The target is a ferric uptake regulator family protein from Aquisphaera giovannonii.

Target sequence: MPMFENELGKFRVLLALEGYRLTSIQGAVAQVAFAFPPPVSPRAVQSHLVRHFGMAVSLATICRTLARLRDWELIRLSPGPENDP

Starting nanobody, numbered sequentially along the chain: QVQLVESGGGLVQAGGSLRLSCAASGYTPHIFAMGWFRQAPGKEREGVAAMINSDGTGLYADSVKGRFTISRDKGKNTVYLQMDSLKPEDTATYYCAAWFRNPDDNEPQHWGQGTQVTVSS

Structure prediction before any mutation:
Amino acid sequence: MPMFENELGKFRVLLALEGYRLTSIQGAVAQVAFAFPPPVSPRAVQSHLVRHFGMAVSLATICRTLARLRDWELIRLSPGPENDP
Amino acid sequence: QVQLVESGGGLVQAGGSLRLSCAASGYTPHIFAMGWFRQAPGKEREGVAAMINSDGTGLYADSVKGRFTISRDKGKNTVYLQMDSLKPEDTATYYCAAWFRNPDDNEPQHWGQGTQVTVSS
Repeated sequence: MPMFENELGKFRVLLALEGYRLTSIQGAVAQVAFAFPPPVSPRAVQSHLVRHFGMAVSLATICRTLARLRDWELIRLSPGPENDP
Repeated sequence: QVQLVESGGGLVQAGGSLRLSCAASGYTPHIFAMGWFRQAPGKEREGVAAMINSDGTGLYADSVKGRFTISRDKGKNTVYLQMDSLKPEDTATYYCAAWFRNPDDNEPQHWGQGTQVTVSS
């Protein structure tokens, strides 16, 4: 049963607007990232994917996916200026 | 059975503005998102903007960020696309589209008839 269906739906819609399809690897990275408290660590995501999904995904792929999720505000939203990096 | 009805297209000079509307009628409780795609002659259809029904999040293609704004009528299945600073390359047929559940694939499940937007130099 997929977790975070609403967040994944937003990601799919955004990818559709850009002419891309959500890959199974991007979906797995996203689901793990949604489950982690911010800030999300690429290395922690990588370890989690191996442990719980049996997936060896490069850090480069993870970082690209996480950057996309962050740029689109899907995995972290600053509540105000004092929390802005 | 859902119908998507677009309105607001037309001819406008470069630098001008238009506002498109799309209303969904019929069975609507499963709309996850509504948005806009466009297609110019001889080109592939491309995404423009989408509104996420649950929280009002607007999503935009890079080509229109800062110039176009998607909005909705709260409590209704109607979305609007405010198009400012229009350029000749924005000339296209604009289609309203809807995702009626969390999409298992990227494609919208329903499409409108399209409305023509022509931007002259």

No experiment backs the structures or binding outcomes described here; all are computed predictions.

## Variant 1: N102D

The first mutation added a negative charge to the nanobody's CDR3, where N102 only grazed target E5. N102D was predicted to be roughly binding-neutral. The aspartate had no lasting contact with the target, so it probably had little to gain or lose. The starting design remained the reference for comparison.

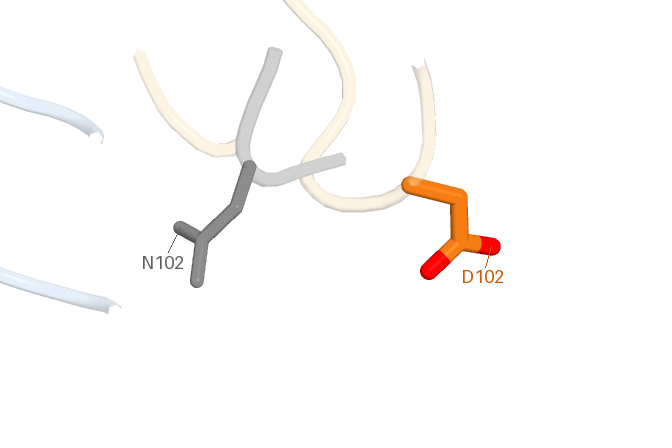
N102D, with the old binder laid onto the new pose, the old side chain gray and the new one orange; target residues, blue in close-ups, are too distant to appear here. Only one of the repeated predictions is pictured each time, with dashes for its possible hydrogen bonds; a bond that most other predictions lack is treated as absent in the text.

## Variant 2: A50K/N106F

In CDR2, A50 rested against target L17. In CDR3, N106 touched target A16 and R21 and hydrogen-bonded to the backbone of Y20. For the A50K/N106F variant, the predicted strength of binding shrank sharply, and the complex could not be modelled reliably. A charge beside a leucine or a ring in place of a hydrogen-bonding amide could each explain that. Both mutations were dropped.

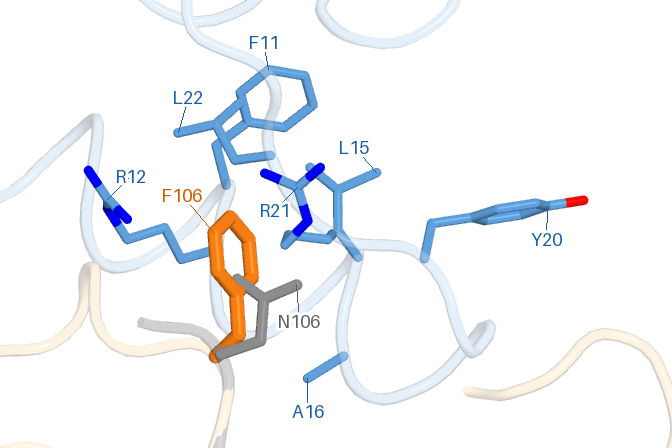
N106F laid onto the earlier design's pose, with target R12, A16, Y20 and R21.

## Variant 3: D55W/W99M

D55 in CDR2 formed a salt bridge with target K10, while W99 in CDR3 leaned on target V13. Modelled engagement of the target by D55W/W99M waned drastically, leaving no trustworthy binding arrangement. The pair removed both a complementary charge and a broad aromatic surface, and either loss may have mattered. The reference stood.

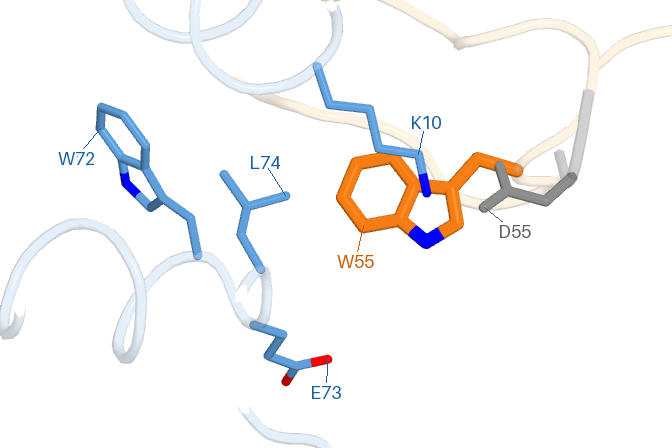
D55W laid onto the earlier design's pose, with target K10, W72, E73 and L74.

## Variant 4: D105T/N106S

These mutations were neighbors in CDR3. D105 brushed target R12, and N106 lay against target A16 and R21 while bonding to the Y20 backbone. Here's what D105T/N106S did to the binder: it raised predicted affinity.

T105 still only brushed the arginine. S106 kept the backbone hydrogen bond and now sat against target R12. A shorter polar side chain may fit this spot more comfortably, although the two contributions could not be separated. This became the reference.

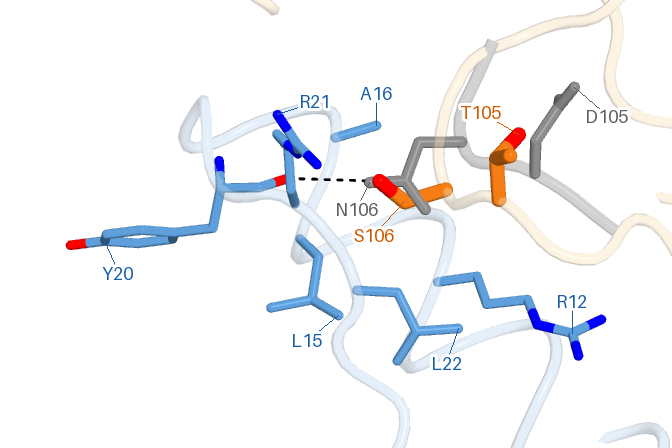
D105T/N106S, with target R12, A16, Y20, R21 and L22.

## Variant 5: A50L/R101K

A50 was the small CDR2 residue against target L17, and R101 in CDR3 lightly touched target E5. With A50L/R101K, the nanobody was likely a poorer binder than the reference.

L50 reached target V13 as well as L17, while K101 held no regular contact. Some contacts appeared elsewhere, but binder S54 lost its hydrogen bond to target N6, binder L59 left target V13, and binder D62 lost its backbone hydrogen bond with target E18. Extra bulk may have shifted the helix in its seat. Neither mutation was kept.

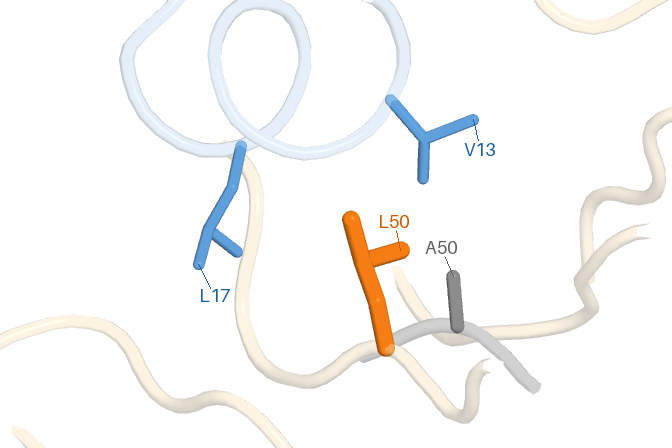
A50L, with target V13 and L17.

## Variant 6: D55P/P103I

D55 was the CDR2 partner of target K10, and P103 in CDR3 made a backbone hydrogen bond with target R12. D55P/P103I was a large predicted loss for binding, with no dependable model of the complex. Beyond removing the salt bridge, adding proline to one loop and taking it from another could have reshaped both. The pair was discarded.

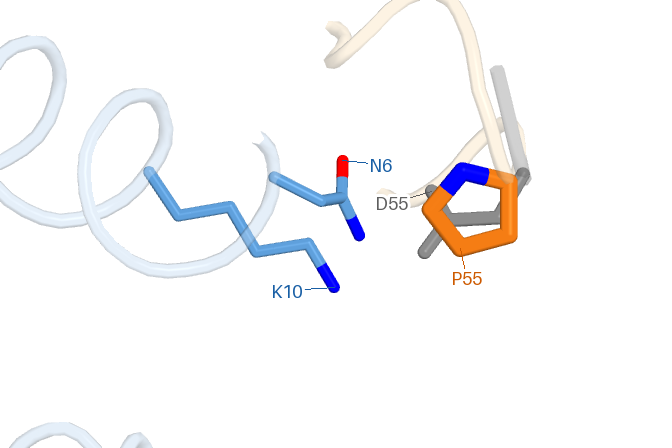
D55P laid onto the earlier design's pose, with target N6 and K10.

## Variant 7: T57W/W99Y

T57 in CDR2 skimmed target K10, and W99 in CDR3 covered target V13 and A16. For T57W/W99Y, the expected strength of binding fell steeply, and the binder's placement became uncertain. Tyrosine may cover that nonpolar patch less well, or the new tryptophan may crowd the area around the lysine. The reference was unchanged.

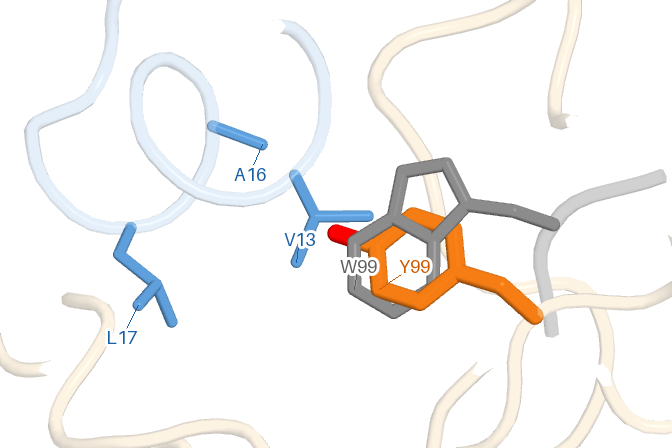
W99Y, with target V13, A16 and L17.

## Variant 8: F100D

F100 sat in CDR3 without any consistent target contact. Predicted engagement of the target by the F100D variant intensified. The aspartate made only a glancing contact with target R12, but a negative charge near that arginine plausibly served better than an idle hydrophobic ring. F100D joined D105T/N106S in the reference.

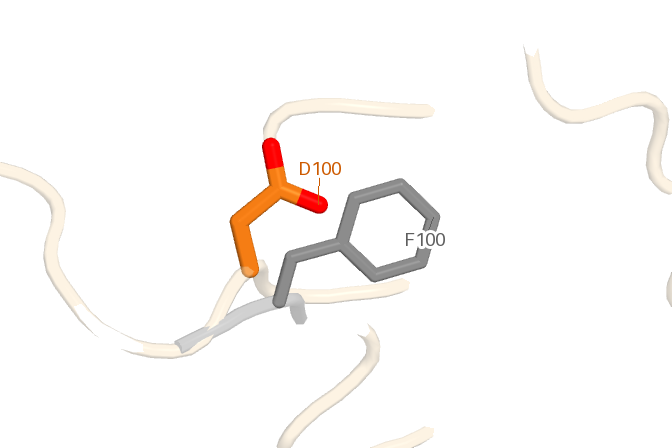
F100D, with no target residue close enough to be drawn.

## Variant 9: D104F

D104 in CDR3 now had just a faint contact with target L22. Swapping in phenylalanine kept predicted affinity about the same. F104 touched the leucine just as faintly, which suggests the position was too peripheral for even this change in chemistry to matter much. The reference retained D104.

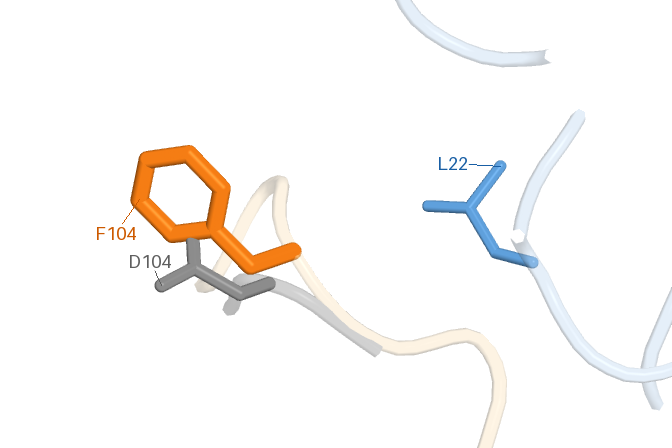
D104F, with target L22.

## Variant 10: A33L

A33 in CDR1 lay just within reach of target V13. A33L was predicted to make a far poorer binder than the reference, and no convincing complex emerged. Leucine would ordinarily suit a valine neighbor, so the likely problem was space: a light contact need not mean there is room to grow. Alanine stayed.

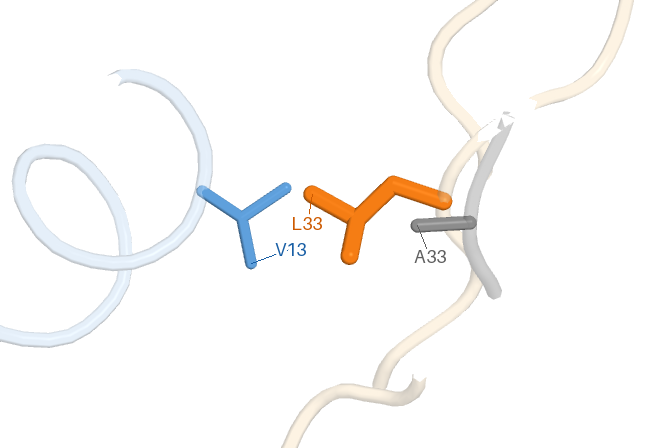
A33L laid onto the earlier design's pose, with target V13.

## Variant 11: W99R

This mutation replaced the CDR3 tryptophan covering target V13 and A16. W99R was a loss for binding in the prediction.

R99 lay against target R12 instead, bringing like charges together. Binder P103 gained a backbone hydrogen bond with that arginine, but binder F37 lost target A16, and binder S106 lost its hold on target R12 and Y20. Trading nonpolar coverage for repulsion probably unsettled the surrounding contacts, and W99 was retained.

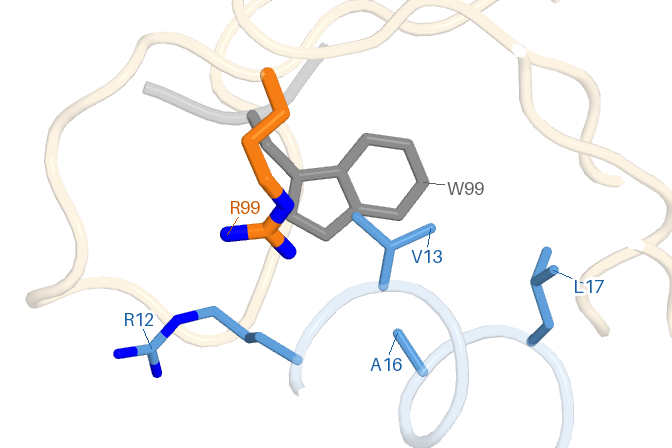
W99R, with target R12, V13, A16 and L17.

## Variant 12: R101Y/S106L

Within CDR3, R101 grazed target R12. S106 rested on the same arginine and hydrogen-bonded to the target backbone at Y20 and L22. For this variant, the computed strength of binding shrank greatly.

Y101 found no stable partner. L106 touched target R12, L15, R21 and L22, but the hydrogen bonds were gone. Their loss seems a likely cause, though R101Y may have contributed. Neither mutation was carried forward.

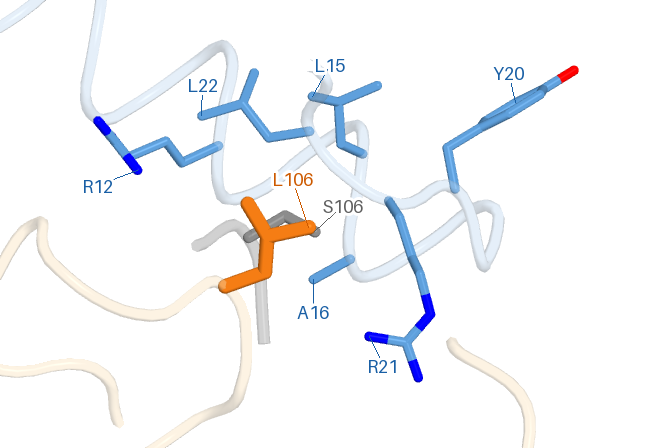
S106L, with target R12, L15, Y20, R21 and L22.

## Variant 13: D55L/D104N

D55L/D104N neutralized two aspartates, one in CDR2 paired with target K10 and one in CDR3 brushing target L22. Predicted engagement waned severely, and the binding mode could not be established. Since position 104 had tolerated phenylalanine, suspicion fell mainly on the lost salt bridge, although D55L was not tested alone. The reference held.

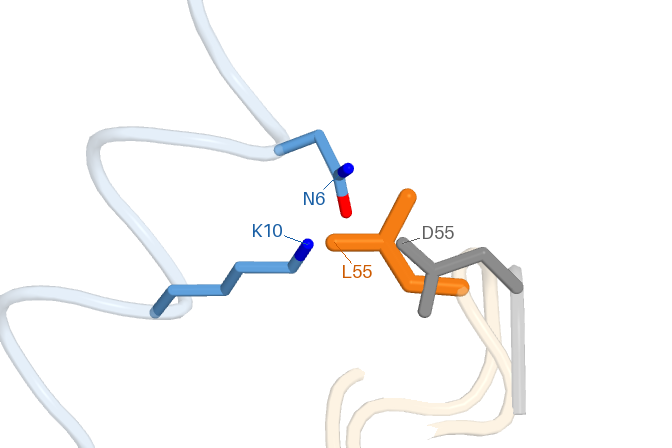
D55L laid onto the earlier design's pose, with target N6 and K10.

## Variant 14: D104F/Q109S

D104F returned at the CDR3 position skimming target L22, this time with a mutation at Q109, a residue in the same loop with no persistent target contact. Together they raised predicted affinity.

F104 still only skimmed the leucine and S109 stayed off the target, but binder D100 now formed a salt bridge with target R12. Because D104F alone had been neutral, the gain pointed to Q109S or the combination, perhaps through a change in loop shape. Both entered the reference.

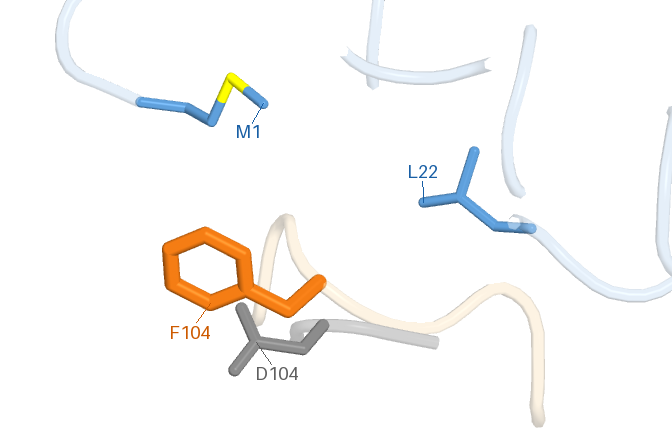
D104F, with target M1 and L22.

## Variant 15: F104M

The newly installed F104 in CDR3 made marginal contact with target L22. With F104M, the binder was likely on par with the reference. Methionine made the same marginal contact, supporting the idea that this position asks little of its side chain. F104 remained.

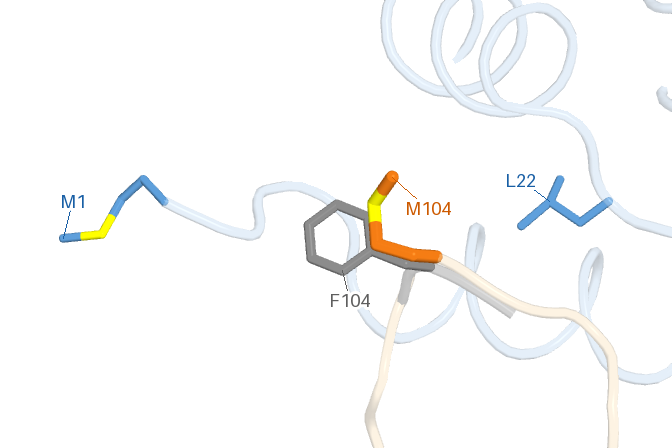
F104M, with target M1 and L22.

## Variant 16: T105D/S106N

This pair restored two starting residues in CDR3. T105 had a backbone hydrogen bond with target R12, while S106 touched that arginine and bonded to the target backbone at Y20 and L22. T105D/S106N was predicted to be a major loss for binding.

D105 and N106 preserved those bonds, and N106 also touched target R21 and L22. However, the salt bridge between binder D100 and target R12 disappeared. The restored pair may have arranged the loop less favorably around the arginine, so T105 and S106 stayed.

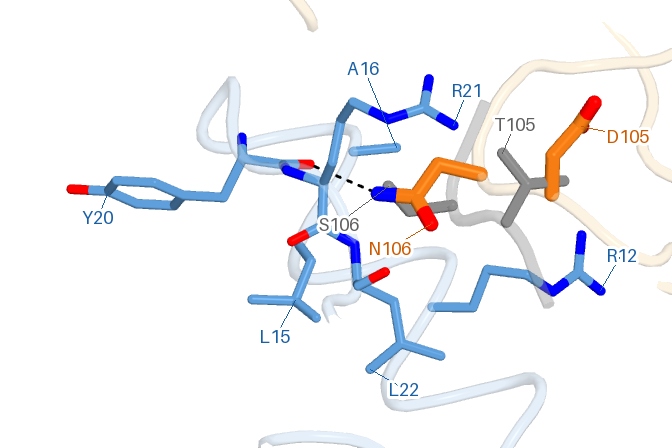
T105D/S106N, with target R12, Y20, R21 and L22.

## Variant 17: I52W/F104I

I52 in CDR2 lay against target K10, and F104 in CDR3 grazed target L22. For I52W/F104I, the modelled strength of binding shrank.

W52 spread across target N6, G9, K10 and V13 and hydrogen-bonded to N6. Binder T57 gained a hydrogen bond to target K10, and I104 brushed target R12. Meanwhile, binder F32 lost its contacts with target N6, G9 and V13. The tryptophan apparently displaced a neighbor that suited that surface better, though F104I could share the blame. The variant was set aside.

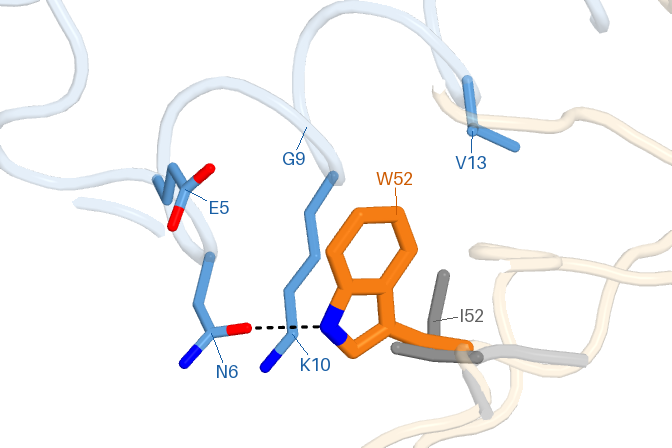
I52W, with target N6, G9, K10 and V13.

## Variant 18: F32L/T105A

F32 in CDR1 covered target N6, G9 and V13, while T105 in CDR3 made a backbone hydrogen bond with target R12. Computed engagement by F32L/T105A waned dramatically.

A105 kept the bond, but L32 reached only target G9. Glycine leaves a flat spot on a helix that an aromatic ring can cover well, so reduced coverage is a plausible explanation. An effect of T105A on the loop could not be excluded. Neither mutation was adopted.

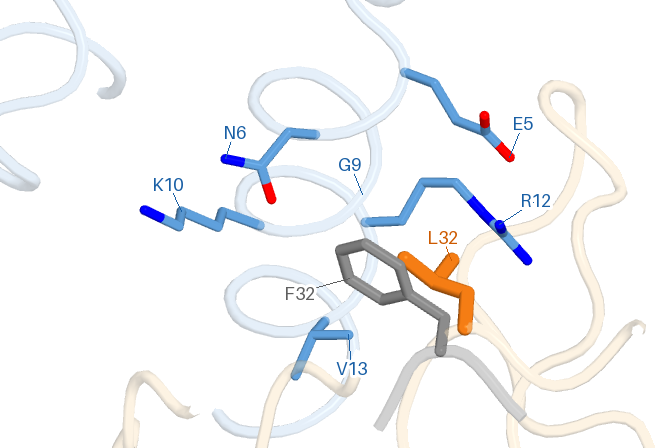
F32L, with target N6, G9 and V13.

## Variant 19: S106L

Here S106 alone was replaced, the CDR3 serine that touched target R12 and bonded to the backbone of Y20 and L22. On its own, S106L greatly lowered predicted affinity.

Leucine contacted target R12, L15, R21 and L22, and binder W99 picked up a contact with target R12. Yet the serine's hydrogen bonds vanished, along with the salt bridge from binder D100. Broader packing apparently could not replace these polar interactions, and serine stayed.

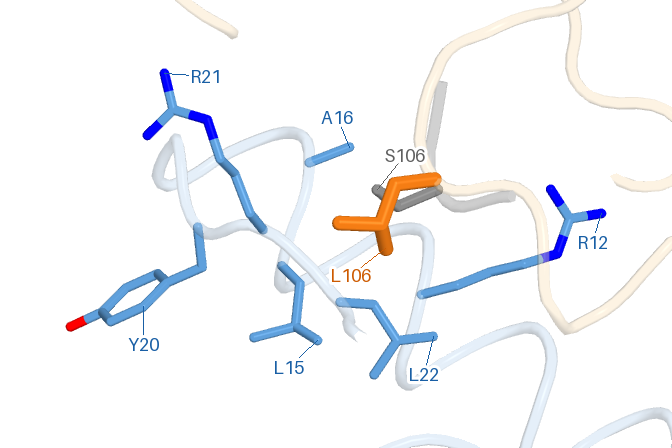
S106L, with target R12, L15, Y20, R21 and L22.

## The final design

The best design overall was variant 14, carrying F100D/D104F/D105T/N106S/Q109S, all in CDR3. It was predicted to bind far better than the starting nanobody, with a confidently modelled interface.

Final sequence: QVQLVESGGGLVQAGGSLRLSCAASGYTPHIFAMGWFRQAPGKEREGVAAMINSDGTGLYADSVKGRFTISRDKGKNTVYLQMDSLKPEDTATYYCAAWDRNPFTSEPSHWGQGTQVTVSS

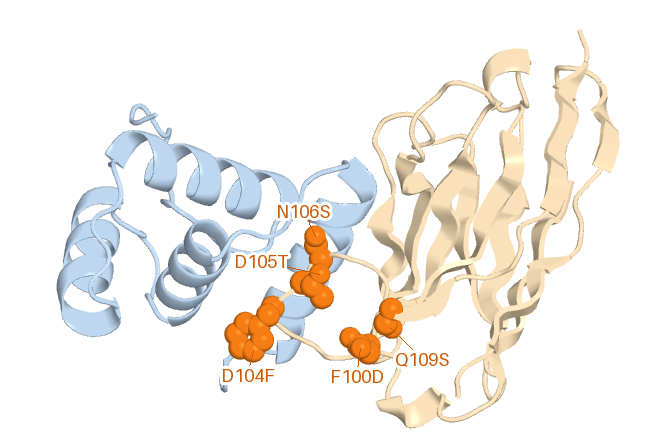
The final complex, with the target pale blue, the binder pale orange and the side chains that differ from the start as orange spheres.

## What this target wants from a binder

The predictions favor close-fitting nonpolar coverage of the target's helix. Aromatic binder residues supply much of it: F32 over target N6, G9 and V13, W99 over target V13 and A16, and framework F37 against target A16. Binder L59 covers target V13 and L14, while small A50 meets target L17, which also shares a backbone hydrogen bond with binder G47.

Around that patch, the models favor complementary charges: binder D55 with target K10, binder D100 with target R12, and binder R101 with target E5. The target's R12 also takes part in backbone hydrogen bonds with binder D100, N102 and T105, and binder S54 bonds to target N6. Binder position 106 appears to want a small polar side chain that can bond to the target backbone at Y20 and L22, with serine and its neighbor T105 the favored pairing. Position 104 accepted aspartate, phenylalanine and methionine.

The predictions argue against leucine at binder position 33, arginine at 99 and hydrophobic bulk at 106. Enlarging A50 or I52, shrinking F32 and replacing D55 also look unfavorable, although those were only tried alongside other mutations. Throughout, a residue that touched more of the target was no guarantee of better predicted binding when it cost hydrogen bonds or its neighbors' contacts.